The target is an SMI1/KNR4 family protein from Staphylococcus.

Target sequence: MSRNLIDCELIKNKDQYYIVYILQHPTNETIYYLGGLDSDNTKLEMLPNDLKKFYQEIHNGFYFFPGKFMGLQEIKDVNVMSEYDWGVISDLDIHIDFDLHDYIIIFTTGMGGYIIVKTYNDHSNAIVWFDDDEPIYDENIWDILDEWLYLGFTE

Starting nanobody sequence: QVQLVESGGGSVQAGGSLRLSCAASGSLHSFFALAWFRQAPGKGREGVAVIGFDKDYADAVKGRFTISQDNAKNTLYLQMNSLKPEDTAMYYCAATSSIIEDDGPLDPSKYDYWGQGTQVTVSS

Folding the sequences together gives this model.
Amino acid sequence: MSRNLIDCELIKNKDQYYIVYILQHPTNETIYYLGGLDSDNTKLEMLPNDLKKFYQEIHNGFYFFPGKFMGLQEIKDVNVMSEYDWGVISDLDIHIDFDLHDYIIIFTTGMGGYIIVKTYNDHSNAIVWFDDDEPIYDENIWDILDEWLYLGFTE
Amino acid sequence: QVQLVESGGGSVQAGGSLRLSCAASGSLHSFFALAWFRQAPGKGREGVAVIGFDKDYADAVKGRFTISQDNAKNTLYLQMNSLKPEDTAMYYCAATSSIIEDDGPLDPSKYDYWGQGTQVTVSS
């Protein structure tokens, strides 16, 4: 493991519970991860089965610190893509091969990047999309999550 | 040893905008919370905005100010829009490695590292 876990703490913030994982990078940097603990069955049925299992058994959301701007979103914050104001999509020179009503954003970079998965699906094939660029289809979500979690260290 | 240096202050008329910057010598990721505080003449230091567990703002600036960070530039920002004369103050960047729990992230006694401040003056 390239990072050493040095502590974890149970923290209450605004009536919700989290584990703060405190790690030390080999460069002596302190790194914080934030894993949600509150049960929330709202919207869980929308998730692909492997993501649903993660949310139920491990964490309801998993963020880089600070500000919760990057990470796997808490289920209460998971939104169907049609609920966002994407501007006038017809004015973008972007070809979109999916119905916004059928897809959710499960991960945000906090910098306009998203991991998107189809609702009510057995498999969590992911679409990676920055809203000013062409979507990248058929990605493995778990490989992407590993990669994007490291982005908070090298940005 | 962590150093925080603010910039971007100045004079502006009411309704104007300014963006404050805080450059850090250490990695911003190593802090639990990053915040802006301000102090008007004859008054105590008050919290303005924080990135901690979540972003949070003083009531007086909600909807007008936005806190953000750029990890590549190792810089904390405060975008201040729709400025009012009562926003006139010395603005300070602050950081802590201590976990902040129950008493709110806008308490200056929770912060270990402070910049020297940058003056913002808003004329009517």

Every structure and every effect on binding described here is a computer prediction, not a measurement.

## Variant 1

In the binder, His29 grazes target Glu29, Thr30 and Tyr32, Phe32 rests against target Val20 and Tyr32, and Asp56 has no steady partner. What do H29Y, F32V and D56E do together?

Result: The variant scores above the starting design and becomes the template for further edits. Tyr29 meets target Phe64 and Met70, Val32 meets target Tyr32 and Phe65, and Glu56 forms a salt bridge with target Lys14. Hydrophobic packing and glutamate's longer reach may both contribute.

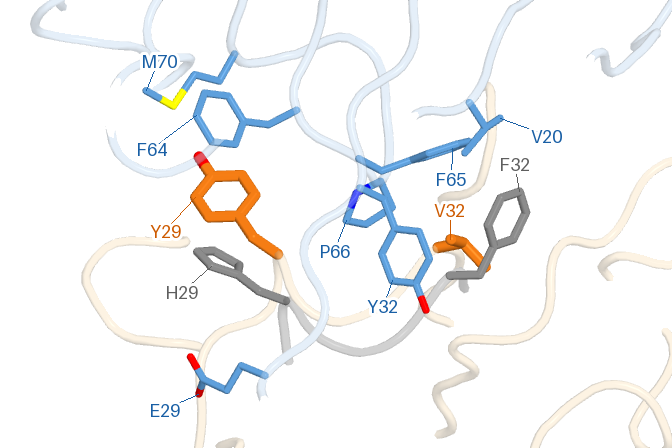
H29Y and F32V near target Tyr32, Phe64, Phe65 and Met70, with old side chains gray, new ones orange and target residues blue. Throughout, dashed lines are the polar contacts of just the one model drawn; the discussion ignores those that don't recur across predictions.

## Variant 2

Binder Phe31 brushes target Tyr32, Phe65 and Pro66, binder Ile51 lies against target Pro66 and Phe69, and binder Ser97 makes a backbone hydrogen bond to target Tyr32. How do F31I, I51Q and S97W fare?

Result: They rank far worse, and the binder cannot be placed reliably. A polar glutamine in a hydrophobic contact or a bulky tryptophan could be responsible, as could the loss of Phe31.

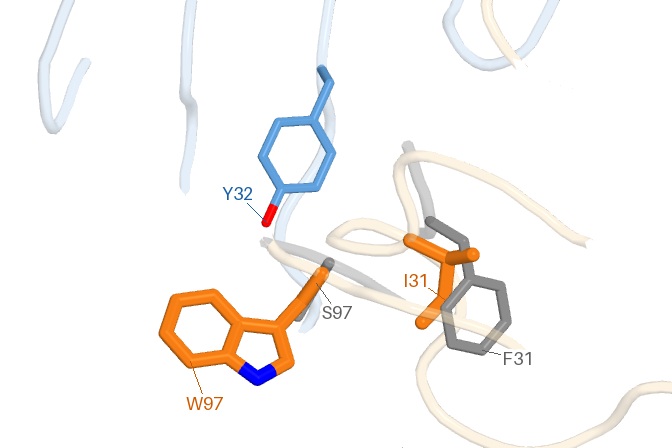
F31I and S97W overlaid on the template's pose, with target Tyr32.

## Variant 3

Binder Gly52 shares a backbone hydrogen bond with target Gly67, and binder Phe53 sits among target Ile11, Asn13, Tyr18, Leu34 and Phe65. What follows from G52Y and F53M, plus F31V at the lightly engaged Phe31?

Result: The combination is expected to hurt greatly. No dependable binding arrangement emerges, so the blame cannot be assigned to one edit.

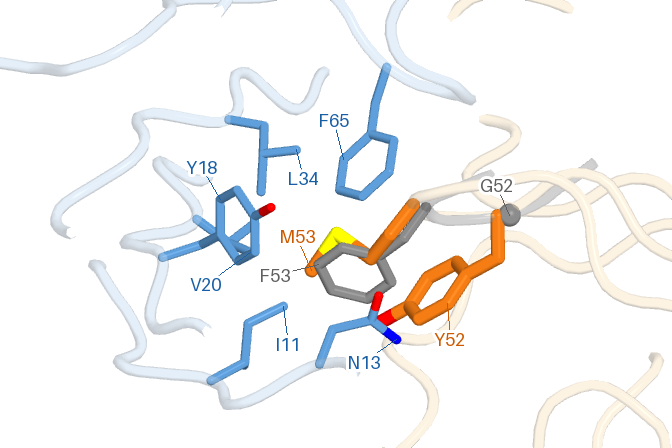
F53M and G52Y with target Ile11, Asn13, Tyr18, Leu34 and Phe65.

## Variant 4

Leu28, in the binder's CDR1 loop, only skims target Pro66. Does L28V matter?

Result: It scores far below the template, leaving the binder's position uncertain. So faint a contact does not explain this; the leucine may instead support the loop's shape.

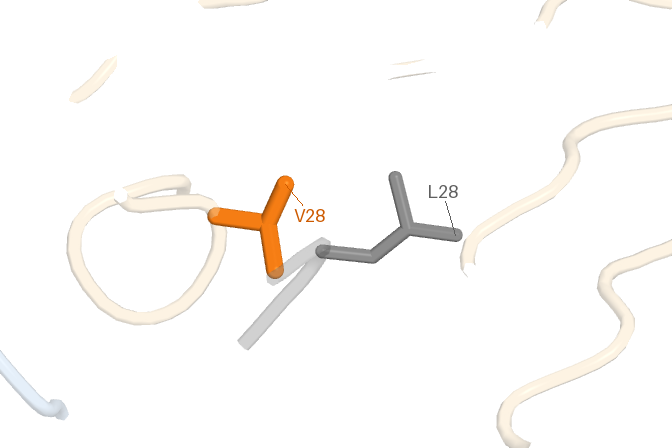
L28V overlaid on the template's pose, with no target residue close enough to draw.

## Variant 5

Binder Ile51 contacts target Pro66 and Phe69, binder Phe53 occupies the patch around target Tyr18, and binder Ile99 touches target Ile11 and Val20. What about I51L, F53Y and I99G?

Result: The variant ranks far worse and has no reliable placement. Altered branching, a hydroxyl in a largely hydrophobic patch and a more flexible CDR3 are all possible causes.

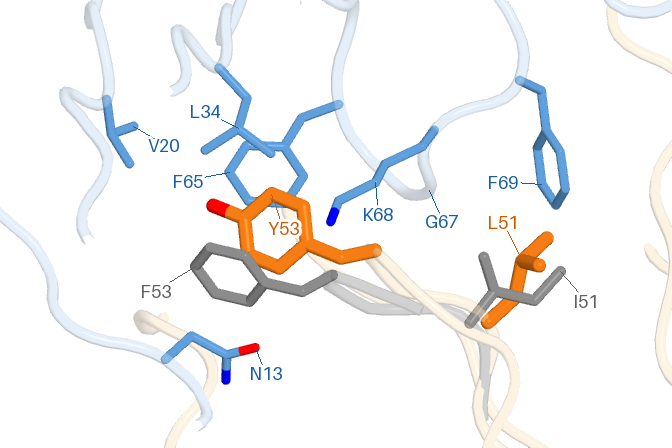
F53Y and I51L overlaid on the template's pose, near target Asn13, Leu34, Phe65 and Phe69.

## Variant 6

Binder Leu28 still has just its glancing contact with target Pro66. How does the polar edit L28Q compare with the template?

Result: It is expected to hurt badly, and the binder's placement is again doubtful. This suggests that the loop relies on leucine's shape and hydrophobicity.

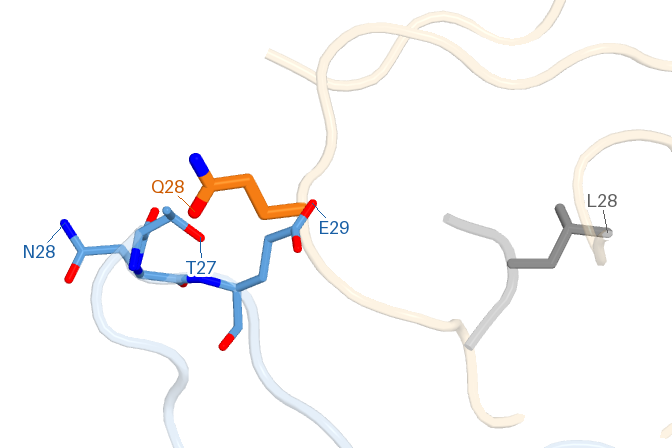
L28Q overlaid on the template's pose, beside target Thr27, Asn28 and Glu29.

## Variant 7

Binder Glu56 pairs with target Lys14. What does E56N do?

Result: It scores below the template. The shorter, neutral Asn56 finds no lasting contact, which suggests that the salt bridge is useful.

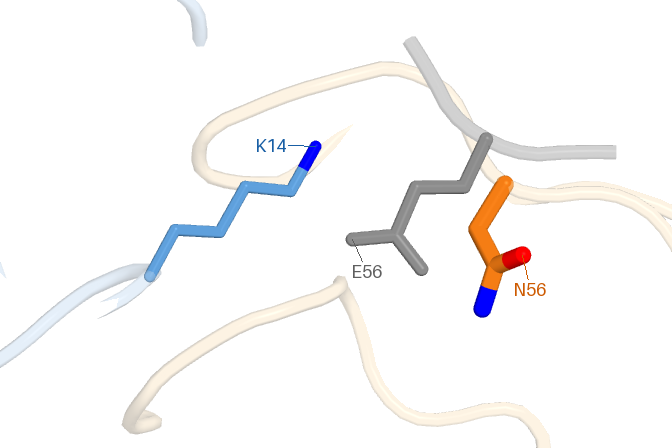
E56N with target Lys14.

## Variant 8

In the binder's CDR2, Gly52 bonds to the backbone of target Gly67, and Lys55 leans on target Phe69. How do G52F and K55N rank?

Result: They rank better, and the variant becomes the template. Phe52 keeps the backbone bond and adds packing against target Phe65, while Asn55 has no steady partner. Binder Ser30 gains a hydrogen bond to target Thr30, though binder Asp54 loses its salt bridge to target Lys68. The new aromatic contact may outweigh the losses, but neither edit is tested alone.

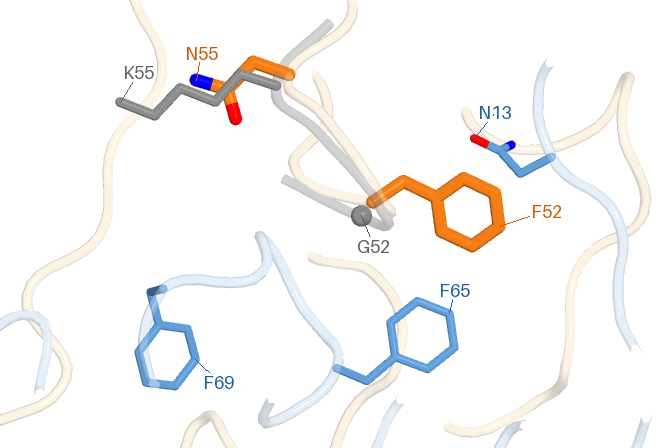
G52F and K55N with target Asn13, Phe65 and Phe69.

## Variant 9

Binder Phe31 makes only light contact with target Tyr32, Phe65 and Pro66. What happens with F31M?

Result: The variant scores far below the template. Met31 still brushes target Phe65 and Pro66, but neighboring binder Ser30 loses its hydrogen bond. The ring may brace CDR1, which would also fit the poor showing of the variants containing F31I and F31V.

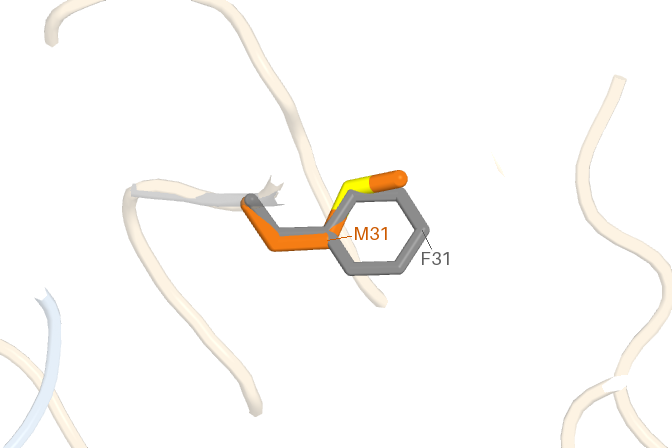
F31M, with no target residue near enough to show.

## Variant 10

Binder Leu28 remains at the edge of target Pro66. How does the larger, aromatic side chain of L28Y fare?

Result: It ranks far worse. Tyr28 grazes the same proline, and binder Phe53 loses contact with target Lys68, which hardly explains so large a drop. With smaller, polar and aromatic replacements all disfavored, a structural role for leucine seems likely.

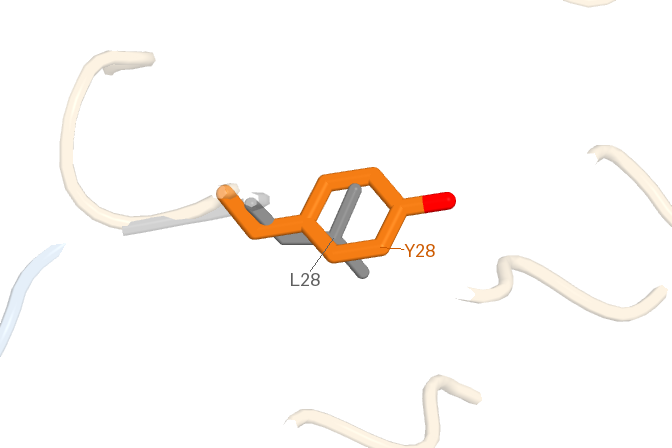
L28Y, with no target residue within drawing range.

## Variant 11

Binder Tyr29 now lies against target Phe64 and Phe69. What is the effect of Y29S?

Result: The edit is expected to hurt. Ser29 loses both contacts and only skims other target residues, including Ile31 and Phe65. Serine is probably too small and polar for this aromatic surface.

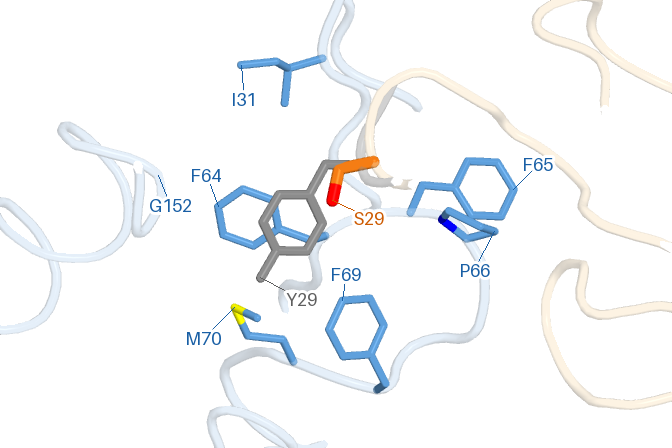
Y29S with target Ile31, Phe64, Phe65 and Phe69.

## Variant 12

Binder Phe53 contacts target Ile11, Asn13, Tyr18, Leu34, Phe65 and Lys68. Where does F53I land?

Result: It scores above the template and replaces it. Ile53 gives up target Ile11 and Lys68 but keeps the rest. Binder Phe52 now reaches target Asn13, and binder Asp54 regains its salt bridge to target Lys68. A smaller hydrophobic side chain may let its neighbors settle more comfortably.

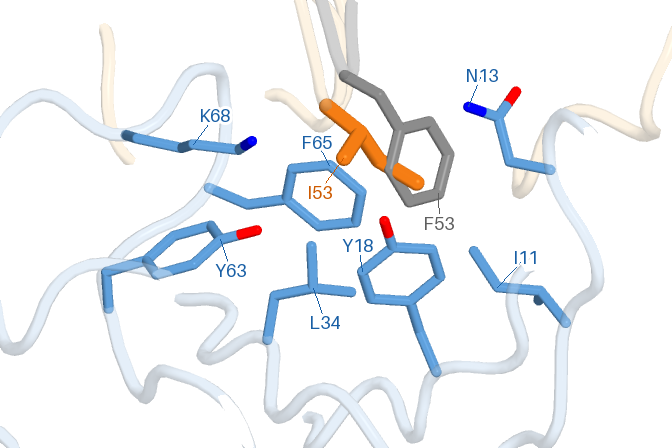
F53I among target Ile11, Asn13, Tyr18, Leu34, Phe65 and Lys68.

## Variant 13

Binder Tyr29 rests on target Phe64, and binder Phe52 on target Asn13 and Phe65. What comes of Y29K with F52A?

Result: The pair ranks worse. Lys29 makes only glancing contacts, and Ala52 retains just the backbone bond to target Gly67. Losing either ring could account for the decline.

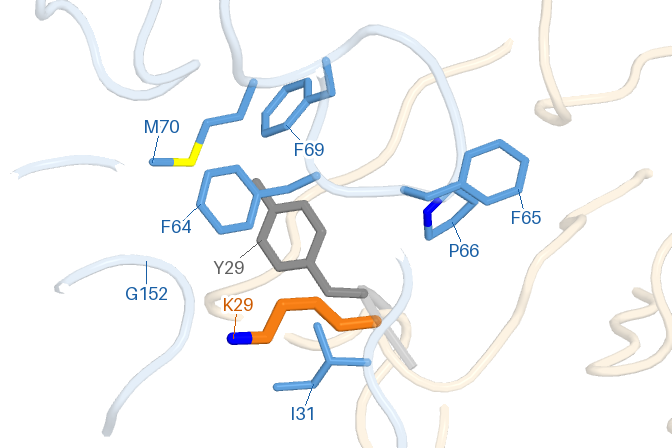
Y29K with target Ile31, Phe64, Phe65 and Pro66.

## Variant 14

In the binder's CDR3, Ile99 touches target Val20. Does I99V change the ranking?

Result: It scores about level with the template, which stays. Val99 contacts target Glu9 instead, so the exact packing here appears to matter little.

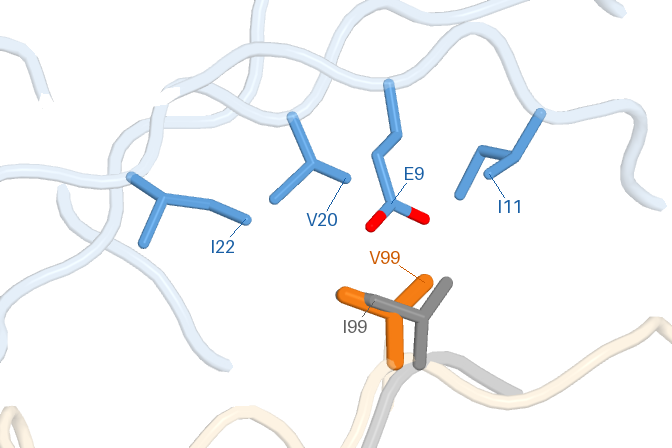
I99V with target Glu9, Ile11, Val20 and Ile22.

## Variant 15

Binder Ser30 now sits against target Glu29, without its earlier hydrogen bond. What does S30N do?

Result: It is expected to help and enters the template. Asn30 hydrogen-bonds to the backbone of target Thr30, which its longer side chain probably reaches more easily than serine can.

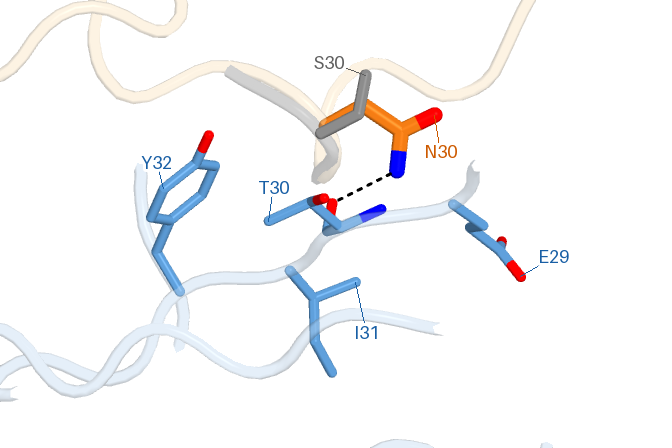
S30N with target Glu29, Thr30, Ile31 and Tyr32.

## Variant 16

Binder Tyr29 still contacts target Phe64. What happens when Y29F removes its hydroxyl?

Result: The ranking is essentially unchanged, and the template keeps tyrosine. Phe29 meets target Phe64 and Met70, suggesting that the ring matters more than the hydroxyl.

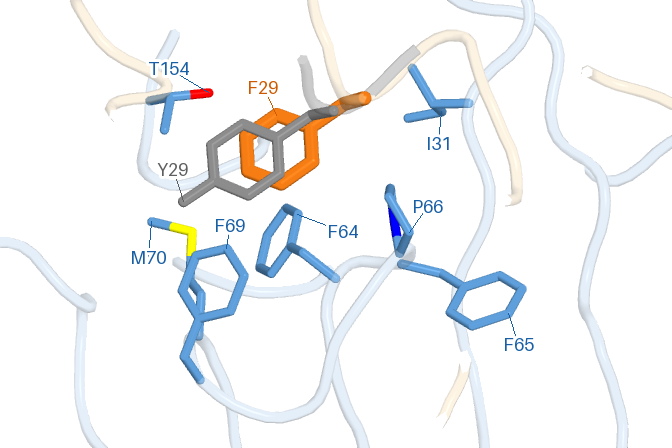
Y29F with target Phe64, Phe65, Phe69 and Met70.

## What the predictions favor

The best design is variant 15, which carries H29Y, S30N, F32V, G52F, F53I, K55N and D56E. It ranks far better than the start, and its interface is predicted with moderate confidence.

Final sequence: QVQLVESGGGSVQAGGSLRLSCAASGSLYNFVALAWFRQAPGKGREGVAVIFIDNEYADAVKGRFTISQDNAKNTLYLQMNSLKPEDTAMYYCAATSSIIEDDGPLDPSKYDYWGQGTQVTVSS

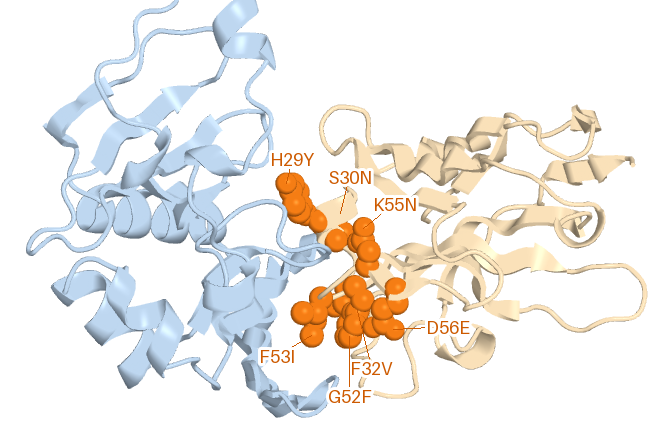
The final complex, with the target pale blue, the binder pale orange and side chains that differ from the start as orange spheres.

The predictions favor a binder that covers target Phe64, Phe65 and Pro66 with hydrophobic side chains, supplied here by binder Tyr29, Val32, Leu34, Ile51, Phe52 and Ile53. Position 29 suits an aromatic ring, either tyrosine or phenylalanine, and position 53 does better with isoleucine than phenylalanine. Val32 and Phe52 fit this pattern, though their support comes only from combined edits.

Around that core, the predictions favor polar binder side chains with enough reach: asparagine at 30 for the backbone of target Thr30, and glutamate at 56 for target Lys14. Binder Asp54 also pairs with target Lys68 and Lys76, and binder Glu101 and Asp102 bond to the backbone of target Lys12, although no edit tests these contacts.

The changes to avoid in the binder are a small polar residue at 29, loss of the charge at 56 and, above all, replacement of Leu28 or Phe31. These two hardly touch the target, yet every variant that alters either is predicted to be far worse.